Designing a nanobody against a Rhodococcus MerR family regulator

How does a binder grip a surface where greasy side chains lie beside acidic ones? That is the problem posed by this site on a MerR family transcriptional regulator from an unclassified Rhodococcus. Leucines and a tyrosine offer nonpolar contact, but the neighboring carboxylates are costly to cover unless they find polar partners.

The target sequence, possibly one domain of the protein: MTEQLTEPDAALYVDRSIRTLKHWRSRGDITAEKDGPGRILYRTTDLDAALALQAERYLARPKGGRPRRNT

The starting nanobody: QVQLVESGGGLVQAGGSLRLSCAASGSIYGILKMGWYRQAPGKERELVAAILSGGLTKYADSVKGRFTISRDNAKNTVYLQMNSLKPEDTAVYYCNFLTRSPYNPEYGVDNYWGKGTPVTVSS

Numbering is sequential along each chain and follows no antibody scheme. All structures and effects on binding here are computed from a model's scoring of the interface, and none is measured. Every edit is to the binder, and each mutant is built on and compared with the reference, the best design so far.

1. What does Lys33→Gln + Leu56→Ile do? In CDR1, Lys33 forms a salt bridge with target Asp15, hydrogen-bonds to the Leu12 backbone and lies against Tyr13. In CDR2, Leu56 rests on target Asp48 and Leu51. Prediction: The pair is highly damaging, and the model cannot place the binder reliably. Losing the positive charge is a plausible cause, though the change to a β-branched side chain at 56 may contribute.

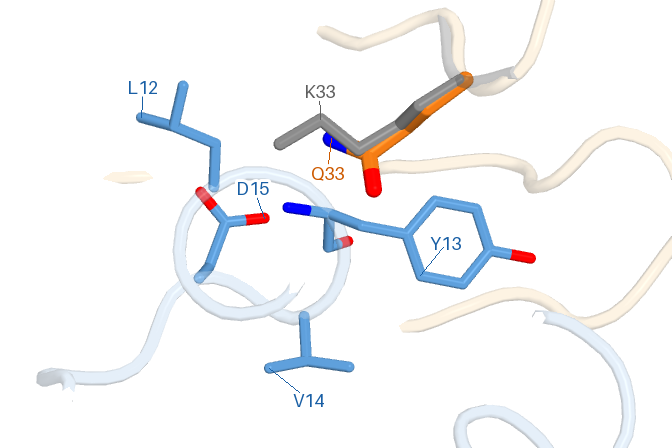
Lys33→Gln, overlaid on the earlier pose near target Leu12, Tyr13 and Asp15, with the old side chain gray, the new one orange and target residues blue. In every panel, a dashed line is a polar contact in that particular model; the text goes by what most predictions agree on, which may be fewer bonds.

2. How does Met34→Gln fare? Met34, in CDR1, has no consistent contact with the target. Prediction: The edit is advantageous, and this mutant becomes the reference. Gln34 also stays off the target, but the binder's Ser53 gains a backbone hydrogen bond to target Tyr13. The effect is presumably indirect, perhaps a small adjustment of the neighboring loops.

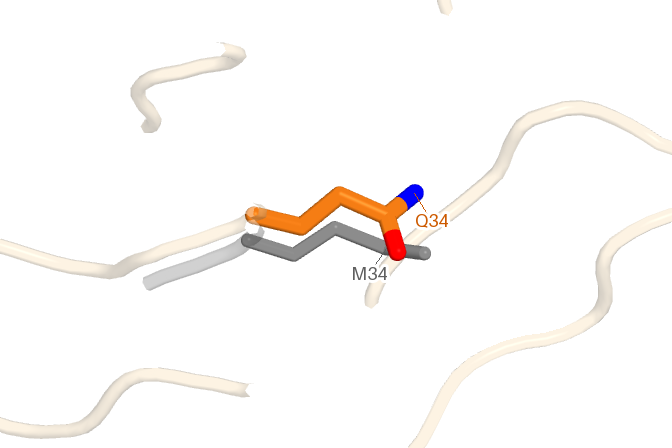
Met34→Gln, with no target residue near enough to draw.

3. What follows from Leu52→Asn + Leu56→Lys? These CDR2 leucines meet the target, Leu52 at Tyr13 and Leu56 at Asp48 and Leu51. Prediction: The mutant is far inferior by the score and has no dependable pose. Although lysine could in principle pair with Asp48, two nonpolar contacts give way to polar groups, which probably costs more than any such pairing repays.

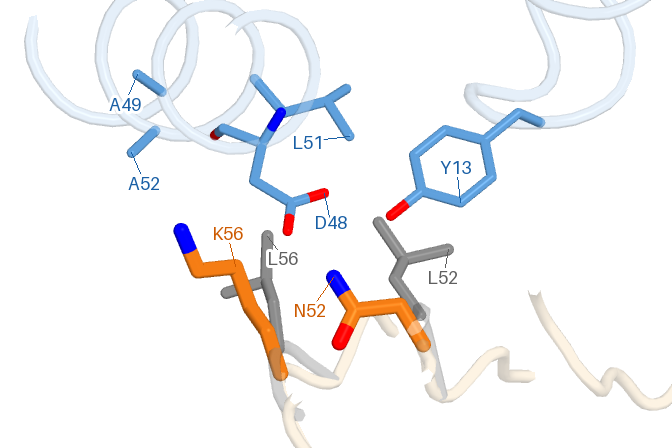
Leu52→Asn + Leu56→Lys, overlaid on the earlier pose near target Tyr13, Asp48 and Leu51.

4. Consider Leu56→Phe + Tyr107→Asn. Leu56 covers target Asp48 and Leu51, while Tyr107 in CDR3 lies against target Arg39 and Leu41. What happens when one grows and the other shrinks? Prediction: The combination is severely damaging, leaving the binding geometry uncertain. Phenylalanine may crowd the target helix, or asparagine may cover too little of Leu41. The two effects cannot be separated here.

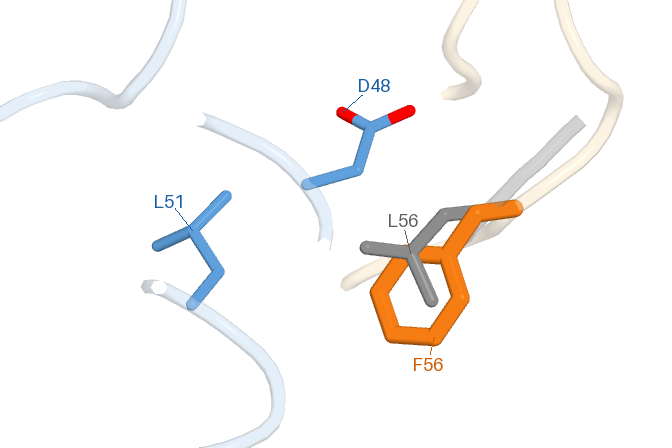
Leu56→Phe, overlaid on the earlier pose beside target Asp48 and Leu51.

5. What is the effect of Ser53→Val + Arg100→Tyr? Ser53 in CDR2 hydrogen-bonds to target Tyr13 through both side chain and backbone. Arg100 in CDR3 makes a salt bridge with target Glu3 and a hydrogen bond to the Gln4 backbone. Prediction: By the score, the mutant is much inferior. The pose moves and neither new residue keeps a consistent contact. The binder's Leu32, Leu47 and Tyr107 also part from target Glu3, Asp15 and Arg39, respectively. The lost polar links may have helped hold the binder in register.

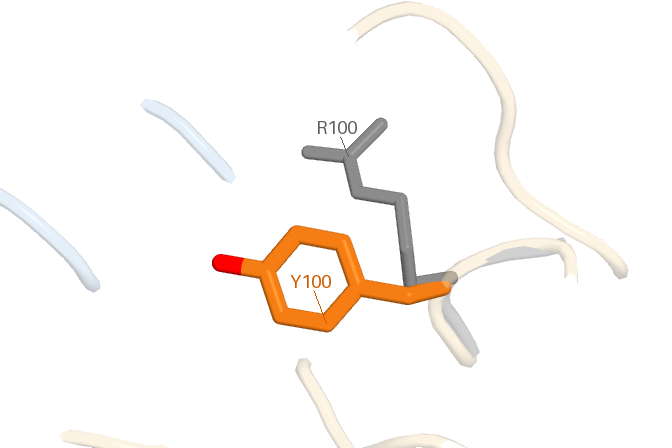
Arg100→Tyr, with the old binder overlaid on the new pose and no target residue near enough to draw.

6. How does the interface respond to Leu52→Tyr + Lys58→Gln? Leu52 touches target Tyr13. Lys58, also in CDR2, lies against target Asp15 in a salt bridge and hydrogen-bonds to the Val14 backbone, but sits near the like-charged Arg16. Prediction: These edits are strongly damaging, and no trustworthy pose emerges. Any relief of repulsion from Arg16 seems outweighed by the missing salt bridge, the added bulk at 52, or both.

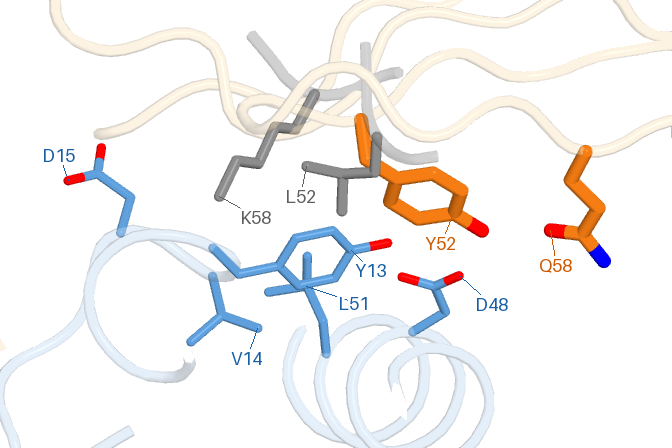
Leu52→Tyr + Lys58→Gln near target Tyr13, Val14 and Asp15.

7. What about Ser53→Thr + Arg100→Asn? Both replacements are polar, at positions that bond to target Tyr13 (Ser53) and to Glu3 and Gln4 (Arg100). Prediction: This mutant scores as far inferior, with its placement unresolved. Threonine keeps a hydroxyl, but asparagine lacks arginine's reach and charge. That makes position 100 the likelier culprit, although threonine's extra methyl is not cleared.

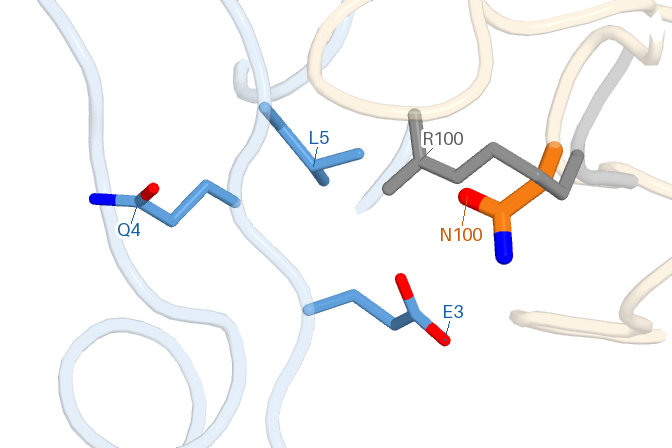
Arg100→Asn, overlaid on the earlier pose near target Glu3, Gln4 and Leu5.

8. What does Leu56→Asp do alone? The leucine sits against target Asp48 and Leu51. Prediction: The edit is very damaging. Asp56 ends up close to Asp48, and the packing on Leu51 is gone. Repulsion between carboxylates and the loss of nonpolar contact probably act together.

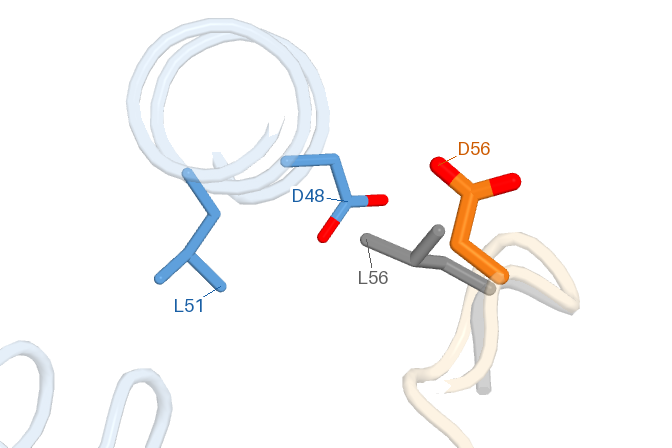
Leu56→Asp beside target Asp48 and Leu51.

9. How does Tyr107→His compare? A smaller ring replaces the one lying on target Arg39 and Leu41. Prediction: Histidine is tolerated, with the score about level, and the reference stays. His107 keeps contact with Leu41 but not Arg39. Two hydrogen bonds also disappear, from the binder's Ser53 backbone to Tyr13 and from Arg100 to the Gln4 backbone. A ring on Leu41 appears to be enough at this position.

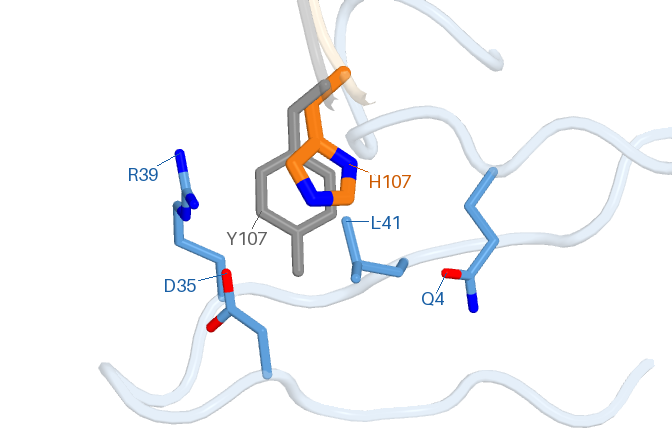
Tyr107→His among target Gln4, Asp35, Arg39 and Leu41.

10. What results from Leu52→Gly + Tyr107→Phe? The first removes the side chain touching target Tyr13, and the second takes the hydroxyl off the ring that meets Arg39 and Leu41. Prediction: Together they are heavily damaging, and the model settles on no convincing complex. Glycine is the stronger suspect, since it leaves a gap and loosens CDR2, but phenylalanine is not tested alone.

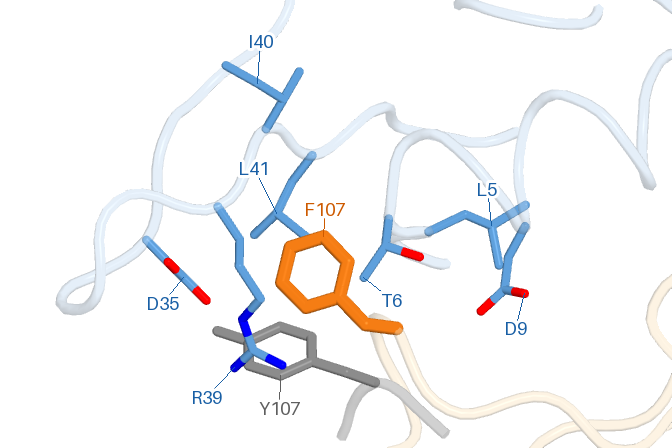
Tyr107→Phe, overlaid on the earlier pose near target Asp35, Arg39 and Leu41.

11. What happens with Tyr107→Trp? This puts a larger ring system where tyrosine contacts target Arg39 and Leu41. Prediction: Tryptophan is far inferior by the score, and the pose becomes unreliable. Since the smaller histidine is tolerated, limited room is a reasonable explanation.

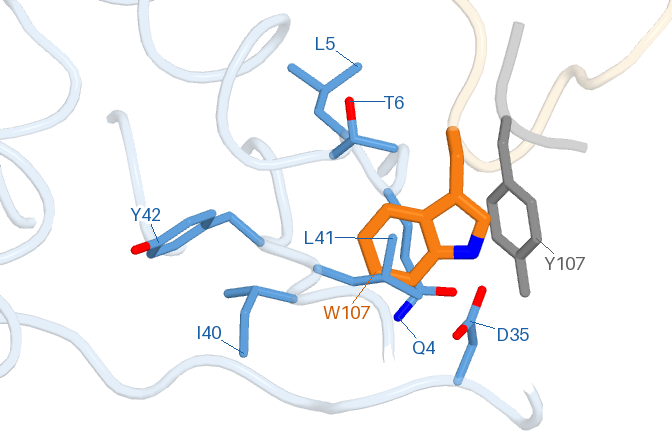
Tyr107→Trp, overlaid on the earlier pose near target Leu5, Asp35 and Leu41.

12. How does Gly54→Thr fare? This CDR2 glycine only grazes target Tyr13 and Asp48. Prediction: The edit is damaging, though less so than the earlier losses. Thr54 both touches Asp48 and hydrogen-bonds to it, so the contacts do not explain the decline. The loop may need a backbone shape that glycine adopts more easily.

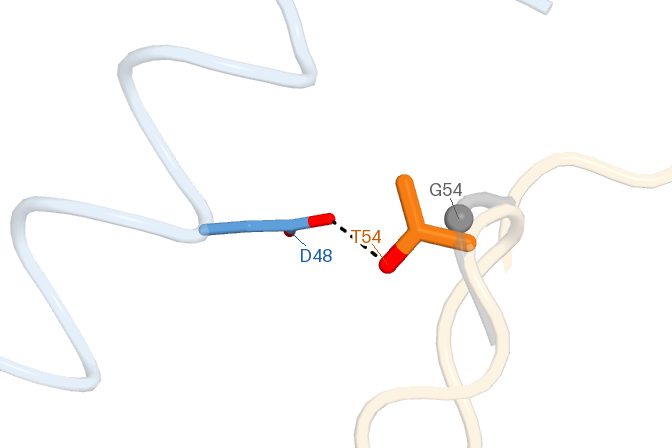
Gly54→Thr beside target Asp48.

13. What comes of Leu52→Pro + Val109→Phe? Leu52 leans on target Tyr13, and Val109 in CDR3 on target Asp9. Prediction: The damage is large, and the binder has no well-defined position. Proline could distort CDR2, while phenylalanine could crowd Asp9 and shield its charge from water. Either might be responsible.

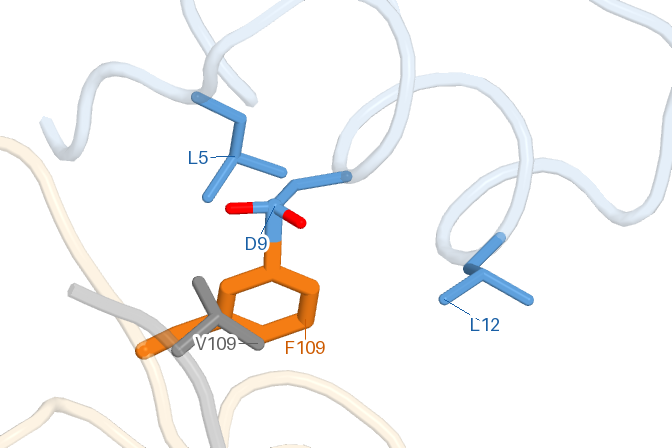
Val109→Phe near target Leu5, Asp9 and Leu12.

14. What does Lys33→Trp do by itself? The lysine engages the target's Leu12 backbone, Tyr13 and Asp15. Prediction: The mutant is markedly inferior by the score and lacks a credible pose. Lysine's slender chain can lie along Tyr13 while its charged tip serves polar partners. Tryptophan is bulky and neutral, so it probably fails on both shape and charge.

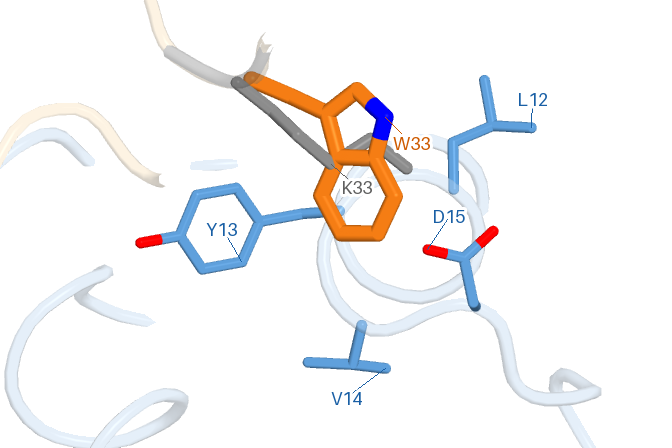
Lys33→Trp, overlaid on the earlier pose near target Leu12, Tyr13 and Asp15.

15. What is the result of Ser53→Pro + Val109→Leu? Ser53 hydrogen-bonds to target Tyr13, and Val109 touches target Asp9. Prediction: This pair proves highly damaging in the model, which finds no secure arrangement. Proline has neither a hydroxyl nor a backbone NH, a plausible reason, though the longer side chain at 109 may share the blame.

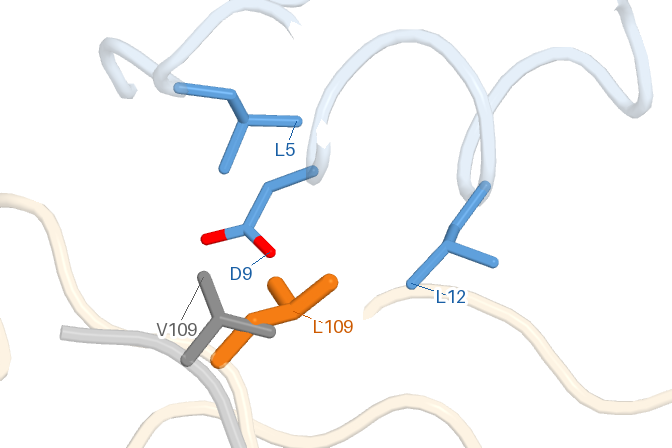
Val109→Leu near target Leu5, Asp9 and Leu12.

16. How does CDR1 take Leu32→Phe + Lys33→Ile? Leu32 rests on target Glu3 and Tyr13, next to Lys33 with its links to Leu12, Tyr13 and Asp15. Prediction: The score marks the mutant as greatly inferior, and its docking is uncertain. Isoleucine cannot pair with Asp15, a shortcoming shared by glutamine and tryptophan at 33. The contribution of Phe32 is unknown.

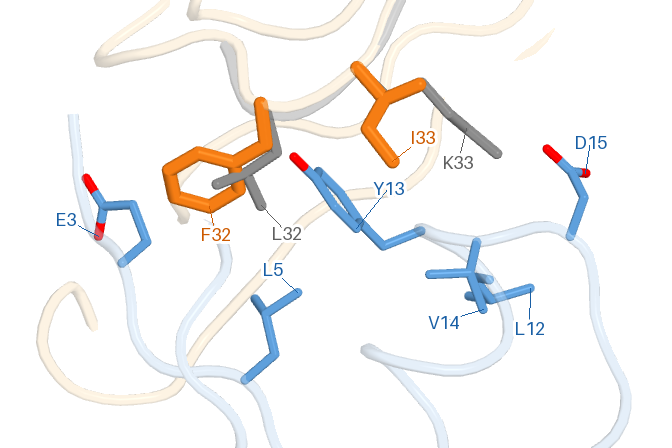
Leu32→Phe + Lys33→Ile, overlaid on the earlier pose near target Glu3, Tyr13 and Asp15.

17. What does Tyr103→Ser + Asn104→Lys do? Neither of these CDR3 residues has a lasting contact with the target. Prediction: The mutant is superior by the score and becomes the reference. The new residues also stay clear of the target, but the binder's Glu106 gains a salt bridge with target Arg39, and Tyr107 adds contact with Gln4. Against that, Glu106 approaches the like-charged Asp35, and the Ser53 backbone bond to Tyr13 is lost. The pair may reposition CDR3, though neither edit can be credited alone.

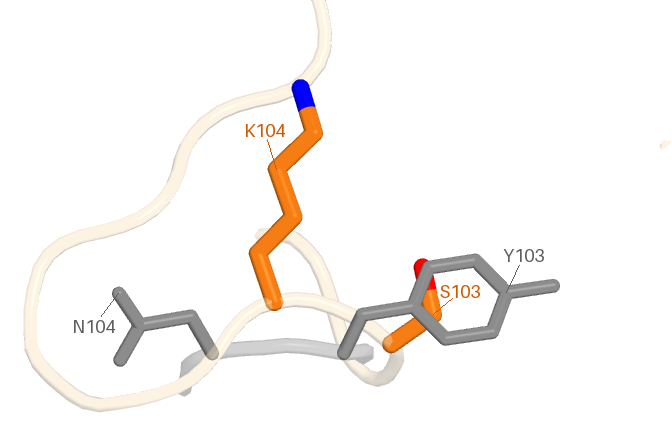
Tyr103→Ser + Asn104→Lys, with no target residue near enough to draw.

The best design overall carries Met34→Gln + Tyr103→Ser + Asn104→Lys. It is far superior to the start by the score, and its interface is predicted with confidence.

Its sequence: QVQLVESGGGLVQAGGSLRLSCAASGSIYGILKQGWYRQAPGKERELVAAILSGGLTKYADSVKGRFTISRDNAKNTVYLQMNSLKPEDTAVYYCNFLTRSPSKPEYGVDNYWGKGTPVTVSS

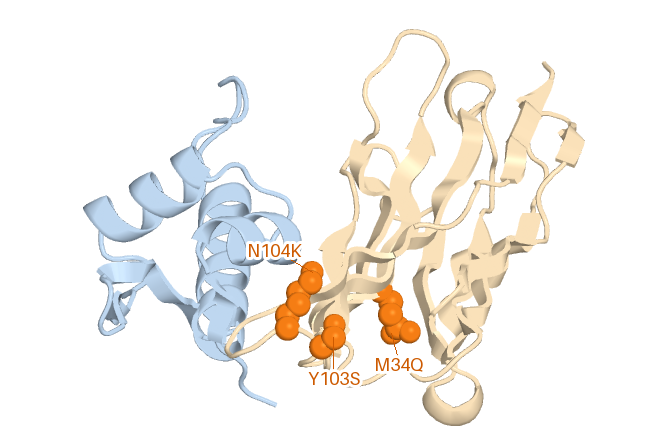
The whole final complex, with the target pale blue, the binder pale orange and side chains that differ from the start as orange spheres.

What does this target want? The predictions favor a binder that surrounds target Tyr13 with Leu32, Leu52, Leu98 and the chain of Lys33, and offers it a hydrogen bond from Ser53. They favor positive partners for the nearby acids: Lys33 and Lys58 for Asp15, which framework Tyr37 and Leu47 also touch, and Arg100 for Glu3. At the edges, they favor leucine at 56 against Leu51, tyrosine or histidine at 107 against Leu41, Glu106 near Arg39, and the compact Val109 at Asp9. Single edits support the preferences at 33, 54, 56 and 107, while the rest come from paired edits or modelled contacts alone.

The predictions disfavor an acid facing target Asp48, tryptophan at 33 or 107, and threonine in place of Gly54, despite its added hydrogen bond. Every mutant that gives up a salt-bridging lysine or arginine scores much lower. The computed gains come from keeping the contact residues and changing nearby loop positions that do not themselves grip the target.